Biochemist: Which surface of the target does the binder cover?

Structural biologist: A patch of helices, loops and a little strand, rich in charged side chains, on a bacterial DUF3253 domain-containing protein. The binder is an antibody Fv. All structures and outcomes here are computed, and none has been checked by experiment.

Biochemist: Here are the sequences, numbered consecutively along each chain rather than by an antibody scheme.

Target: MSDAAIREAILAAAVARGADKSLCPSEVARALAPEDWRPLMGRVRREAIALAREGRIEVLRKGRPVDPGAEIRGVIRLRIRP

Starting design: VH: QVQLQQSGADLVRPGASVKLSCTASGFTIRLYAMHWVKQRPEQGLEWIGRIDLILGSTKYAPKFQDKATLTADTSSNTAYLQLSSLTSEDTAVYYCGRATQIDSWGQGTTLTVSS VL: DIVMTQSQKLMSTSVGDRVSITCKASQIVDKKVAWYQQKPGQSPKPLIYLASERATGVPDRFTGSGSGTDFTLTINNVQSDDLADYFCLQYNSPPGTFGAGTKLELK

Predicted starting complex, target first:
Amino acid sequence: MSDAAIREAILAAAVARGADKSLCPSEVARALAPEDWRPLMGRVRREAIALAREGRIEVLRKGRPVDPGAEIRGVIRLRIRP
Amino acid sequence: QVQLQQSGADLVRPGASVKLSCTASGFTIRLYAMHWVKQRPEQGLEWIGRIDLILGSTKYAPKFQDKATLTADTSSNTAYLQLSSLTSEDTAVYYCGRATQIDSWGQGTTLTVSS
Amino acid sequence: DIVMTQSQKLMSTSVGDRVSITCKASQIVDKKVAWYQQKPGQSPKPLIYLASERATGVPDRFTGSGSGTDFTLTINNVQSDDLADYFCLQYNSPPGTFGAGTKLELK
């Protein structure tokens, strides 16, 4: 599983969800590896934060966008930035 | 290594159209928004627009809405900028860039519009 | 459109000095500001993104700061190789907009 494939999966899932809603990173991991998705969670999180630093998506905590350049701890959600 | 290779300098007449190219290596243009920027000595840098193949959308600065058309070809990993109805105001250096923060720039294409 | 204002068009300095180049946004852009260096006949070179994050390969004597509307690029221990134009970009809201640039020259 390449990082490019993970990046594409994040973007595809975020686009499908739309800009008015958010998704859990586990939705991406489950789409990539339905039978064994938990090992991908760290990589999905890392690639999602990279996309947020590029301004392509938002990383959310408790419904609010967070600074993607800061250390992000705890549960996150993802949302496309059209 | 990420690189953006742009087409060579061009000399064209007023009223014509031109299509500038930007070929990427080291990444696929499907996964990054591709941006175009115009540079003139007195007017500085002006964002033209961007094409986003994942979103399936193109956005233009209002100034360029009727001047520029952005397209891309994933099979050749190439983005294109078409400029129509050329005038002397279109004489400039044109850059392509990767991602919204423009983390990689092509070498630039000099376009000269002269009668 | 968000206007990015670089109030100084030209700055004269000496090798070893500390120089601060400012950029002010007409609206809040959070931290979505990038800085570029451009030398004559060359394409822009990324220096800073997210207001304060150095691009790959950029020496640590280049630092960026600011959030909201007021942003600063600081060059410590200026070298002769730093003679260039410097400009900011806001990428928070389309259309992305650039500052007019600050030319750094040696005394």

The first substitution is heavy-chain K59R, in CDR-H2. What happens?

Structural biologist: It is predicted to be neutral, so the start remains our working design. Lysine only grazes target Pro82, and arginine finds no lasting partner.

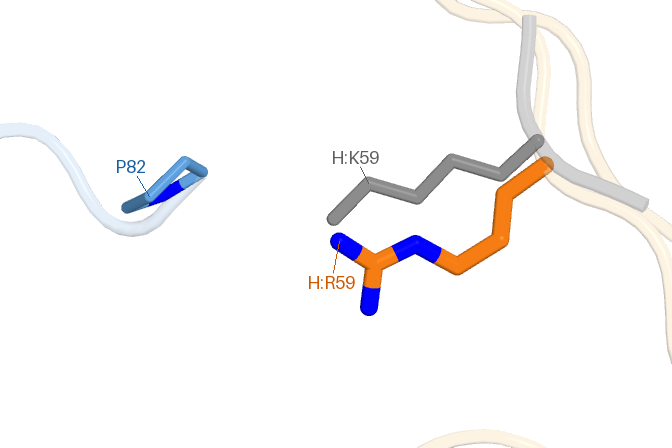
Heavy-chain K59R near target Pro82, with the old side chain gray, the new one orange and target residues blue. Throughout, dashed lines are the polar contacts of just the one model drawn; the text counts only contacts that most of the models share.

Biochemist: And light-chain K32R, in CDR-L1?

Structural biologist: That is predicted to strengthen binding and joins the working design. Both residues put positive charge near target Arg81, but arginine also lies against it. Flat guanidinium groups can stack despite their like charges, which may explain the gain.

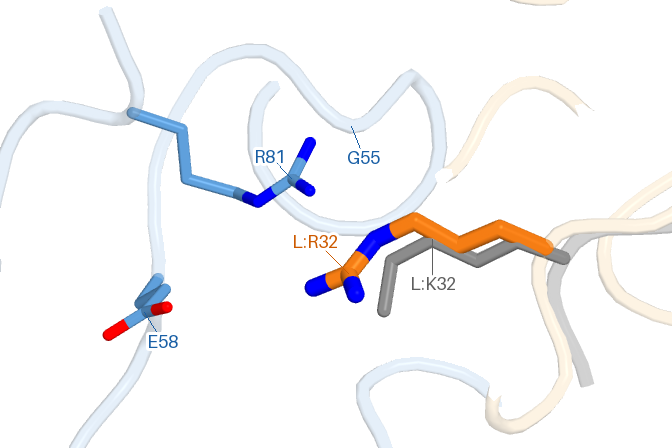
Light-chain K32R with target Gly55, Glu58 and Arg81.

Biochemist: What about heavy-chain T100V + light-chain L50V?

Structural biologist: The pair comes out behind in the prediction. In CDR-H3, valine rests on target Glu54, which threonine only brushes. In CDR-L2, the shorter valine keeps target Arg53 but trades Pro68 for Gly69. Losing the proline's nonpolar surface may matter, though neither substitution is isolated.

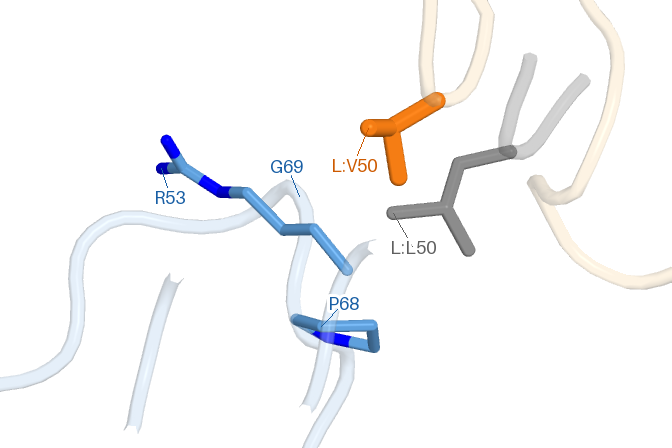
Light-chain L50V with target Arg53, Pro68 and Gly69.

Biochemist: How does heavy-chain R30H + light-chain N92Y fare?

Structural biologist: Predicted binding hardly changes, and neither is kept. In CDR-H1, a hydrogen bond replaces the salt bridge to target Glu8. In CDR-L3, tyrosine preserves the bond to target Arg81, which uses the binder's backbone. Light-chain Arg32 also gains a hydrogen bond to the backbone of target Ala52.

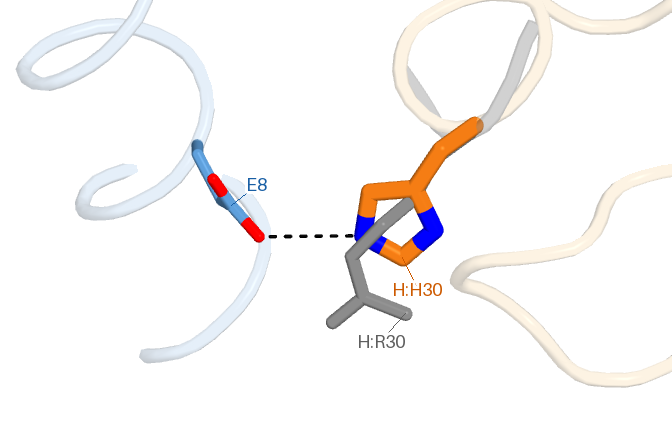
Heavy-chain R30H with target Glu8.

Biochemist: And heavy-chain K59Y + light-chain N92L?

Structural biologist: Roughly level in the prediction, so the working design stands. Tyrosine has no stable contact, and leucine retains the backbone bond to target Arg81. Light-chain Arg32 again reaches target Ala52, perhaps offsetting lost light-chain packing on target Asp67, Pro68 and Arg81.

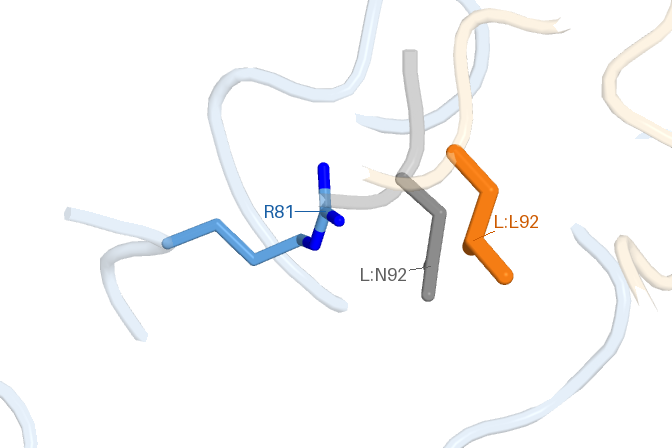
Light-chain N92L with target Arg81.

Biochemist: Next is heavy-chain D52E + light-chain Y91I.

Structural biologist: This variant is far less likely to bind, by the model, which cannot place it reliably. Asp52, in CDR-H2, normally forms a salt bridge with target Arg56, while Tyr91, in CDR-L3, skims target Arg53, Glu54 and Arg81. Glutamate may be too long for that bridge, but removing the aromatic ring could also be responsible.

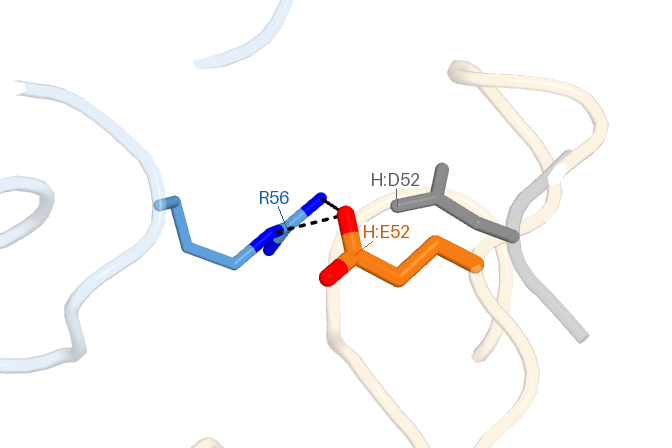
Heavy-chain D52E with target Arg56.

Biochemist: What does heavy-chain T100K + light-chain E53Q do?

Structural biologist: It is expected to help, and both carry forward. Where threonine hardly meets the target, lysine reaches Gly55, lying against it and hydrogen-bonding to its backbone, despite target Arg81 nearby. In CDR-L2, glutamine exchanges a salt bridge with target Arg53 for a hydrogen bond to the Gly69 backbone. Either could supply the benefit.

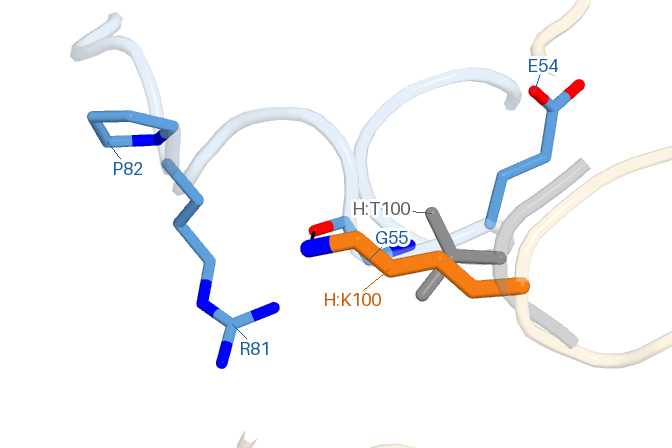
Heavy-chain T100K with target Glu54, Gly55, Arg81 and Pro82.

Biochemist: Then heavy-chain L31N + I54N?

Structural biologist: Predicted binding weakens sharply, with no dependable pose. Leu31, in CDR-H1, normally nestles against target Ala4, Arg7 and Glu8, and Ile54, in CDR-H2, covers target Leu11. Two polar amides probably suit this helix face poorly.

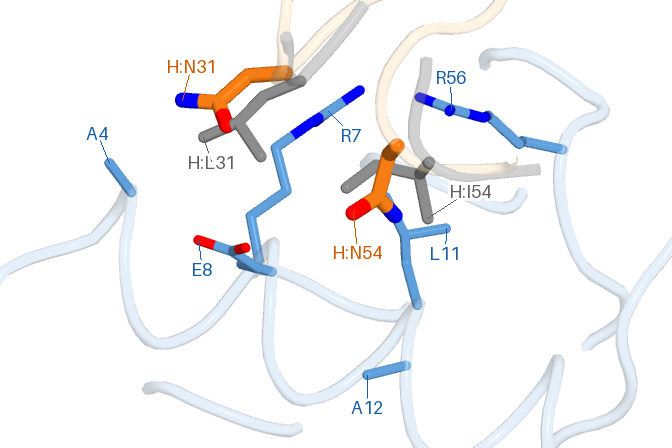
Heavy-chain L31N + I54N laid onto the earlier design's pose, with target Ala4, Arg7, Glu8, Leu11, Ala12 and Arg56.

Biochemist: And heavy-chain L31N + K100G?

Structural biologist: That is predicted to be deleterious, though less severely. Asparagine loses leucine's packing on target Glu8 but hydrogen-bonds to Arg7 and the Ala4 backbone. Glycine gives up lysine's hold on target Gly55, and heavy-chain Leu55 leaves target Pro82. Since a pose survives with Asn31 here, I54N probably contributes to the previous round's collapse.

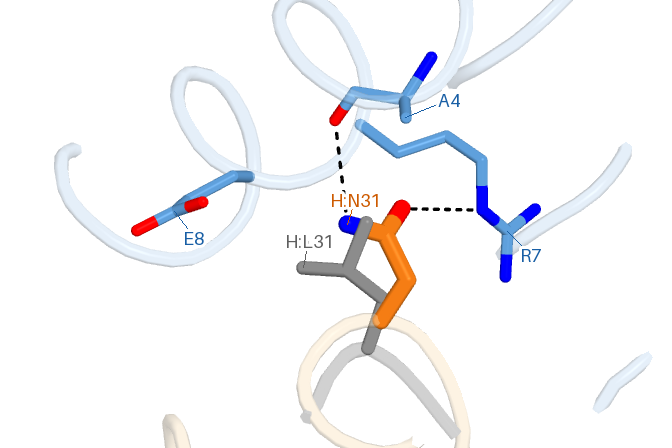
Heavy-chain L31N with target Ala4, Arg7 and Glu8.

Biochemist: What of heavy-chain A33I + Q101K?

Structural biologist: The pair comes out ahead in the prediction and enters the working design. In CDR-H1, isoleucine presses on target Arg56, which alanine scarcely reaches. In CDR-H3, lysine lies against target Glu54 as glutamine does, now with a complementary charge. Better filling and electrostatics are both plausible causes.

Elsewhere in the heavy chain, Lys100 gains hydrogen bonds to the backbone of target Arg81 and Pro82, Leu55 trades target Ile80 for Val15, and Leu31 loses its backbone bond to target Arg56.

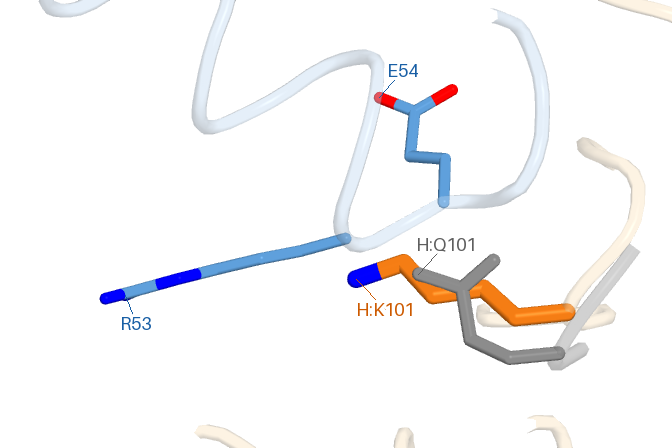
Heavy-chain Q101K with target Arg53 and Glu54.

Biochemist: How about light-chain K31R + L50R?

Structural biologist: It is expected to hurt badly. Lys31, in CDR-L1, packs and forms a salt bridge with target Asp67, whereas Arg31 makes no sustained contact. Arg50 takes over that bridge and keeps leucine's contacts with target Arg53 and Pro68. Crowding positive charge beside Arg53 might be costly, but the contacts don't explain so large a drop.

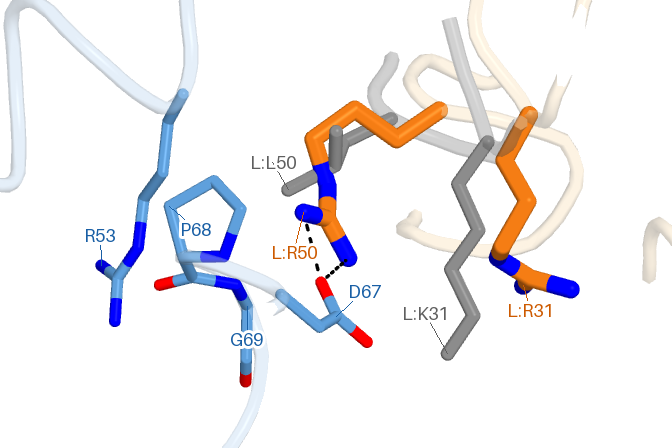
Light-chain K31R + L50R with target Arg53, Asp67, Pro68 and Gly69.

Biochemist: And light-chain Y91R alone?

Structural biologist: It falls far behind in the prediction, and no convincing complex forms. In the working design, Tyr91 hydrogen-bonds to the backbone of target Arg53. Arginine replaces the ring with a flexible cation near the target's own arginines. Together with the Y91I round, this suggests tyrosine's shape and hydroxyl matter.

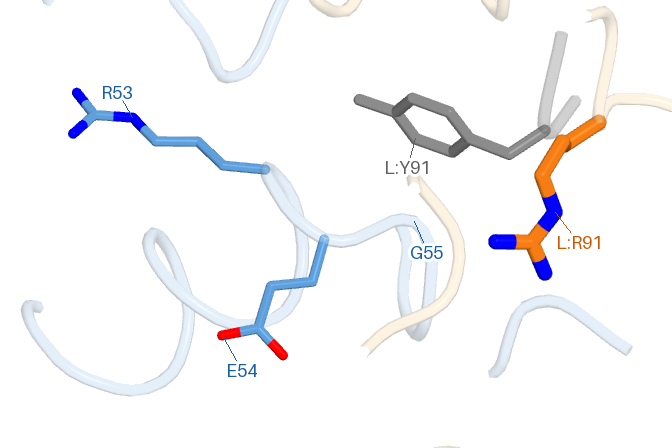
Light-chain Y91R with target Arg53, Glu54 and Gly55.

Biochemist: What happens with heavy-chain D52P?

Structural biologist: This is predicted to weaken binding drastically, leaving the pose uncertain. Proline cannot make aspartate's salt bridge to target Arg56 and may also distort the loop. This time the loss traces to position 52 alone.

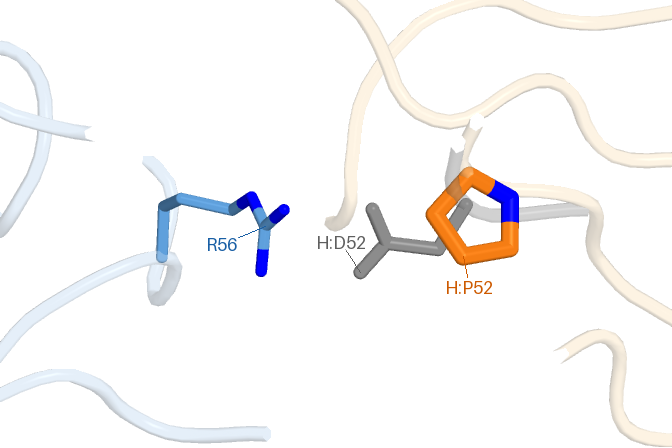
Heavy-chain D52P laid onto the earlier design's pose, with target Arg56.

Biochemist: And light-chain R32D + N92Y?

Structural biologist: The model makes it less likely to bind. Aspartate forms a salt bridge with target Arg81 in place of arginine's packing. However, tyrosine loses Asn92's backbone and side-chain hydrogen bonds to Arg81, and heavy-chain Lys100 loses its bonds to the backbone of target Arg81 and Pro82. That network seems worth more than the new charge pair, although the substitutions can't be separated.

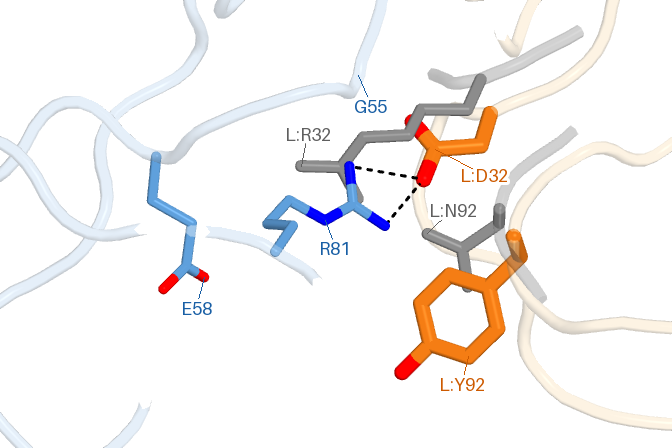
Light-chain R32D + N92Y with target Gly55, Glu58 and Arg81.

Biochemist: What about heavy-chain L31I?

Structural biologist: It is predicted to be essentially neutral, so leucine stays. Isoleucine covers the same target Ala4, Arg7 and Glu8 and keeps the backbone bond to Arg7, so either branched hydrophobe seems to fit. Light-chain Tyr91 also picks up contact with target Glu54.

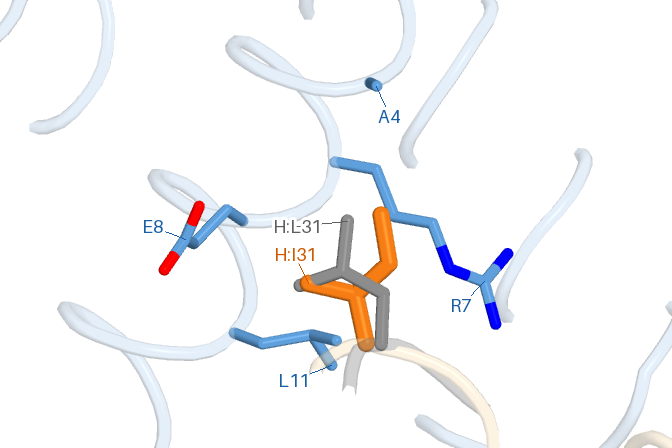
Heavy-chain L31I with target Ala4, Arg7, Glu8 and Leu11.

Biochemist: And heavy-chain Y32G + D52Y?

Structural biologist: That is predicted to be strongly deleterious, with no trustworthy pose. Glycine removes the CDR-H1 ring that rests on target Arg7, and tyrosine puts uncharged bulk where aspartate pairs with target Arg56. Either could be damaging, though every variant lacking Asp52 fares this poorly.

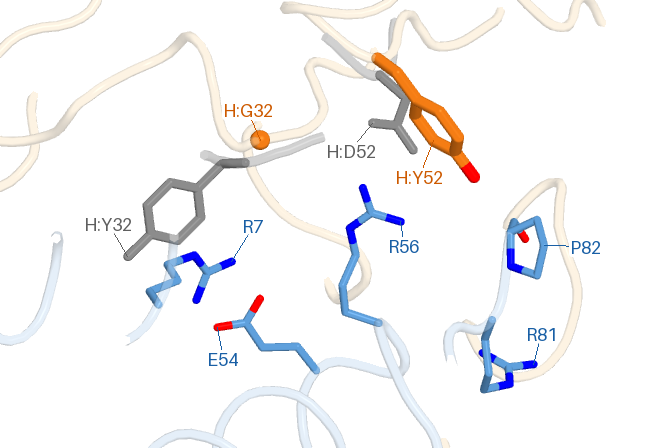
Heavy-chain Y32G + D52Y laid onto the earlier design's pose, with target Arg7, Glu54, Arg56, Arg81 and Pro82.

Biochemist: Which design is best overall?

Structural biologist: The one with heavy-chain A33I + T100K + Q101K and light-chain K32R + E53Q. It ranks far ahead of the start in the prediction, with a confidently modelled interface.

Final design: VH: QVQLQQSGADLVRPGASVKLSCTASGFTIRLYIMHWVKQRPEQGLEWIGRIDLILGSTKYAPKFQDKATLTADTSSNTAYLQLSSLTSEDTAVYYCGRAKKIDSWGQGTTLTVSS VL: DIVMTQSQKLMSTSVGDRVSITCKASQIVDKRVAWYQQKPGQSPKPLIYLASQRATGVPDRFTGSGSGTDFTLTINNVQSDDLADYFCLQYNSPPGTFGAGTKLELK

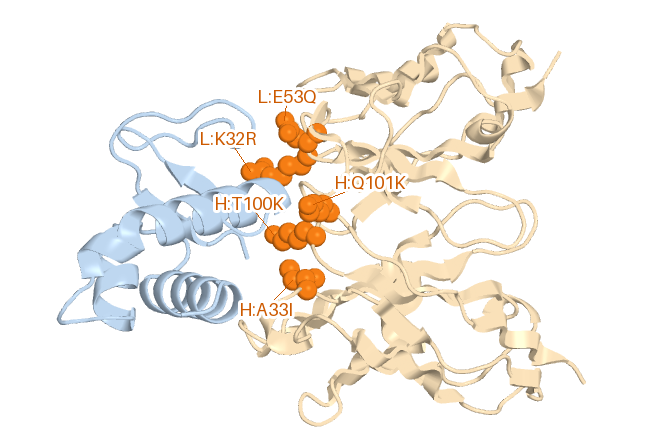
The final complex, with the target pale blue, the binder pale orange and side chains that differ from the start as orange spheres.

Biochemist: So what does this target want from a binder?

Structural biologist: On the heavy chain, the predictions favor Asp52 paired with target Arg56, and branched hydrophobes at 31, 54 and 55 over target Ala4, Leu11 and Val15. Tyr32 covers target Arg7. The best design also has Ile33 against target Arg56, Lys100 reaching exposed target backbone and Lys101 beside target Glu54, though none is assessed alone. Heavy-chain position 59 seems to matter little.

On the light chain, they favor Arg32 and Asn92 around target Arg81, Tyr91 bonded to the target Arg53 backbone, Lys31 paired with target Asp67, and Leu50 against target Pro68.

They argue against replacing heavy-chain Asp52 or light-chain Tyr91, making the hydrophobic patch polar, or choosing by charge alone. Here a new salt bridge can accompany weaker predicted binding, while a well-packed arginine beside another arginine can improve it.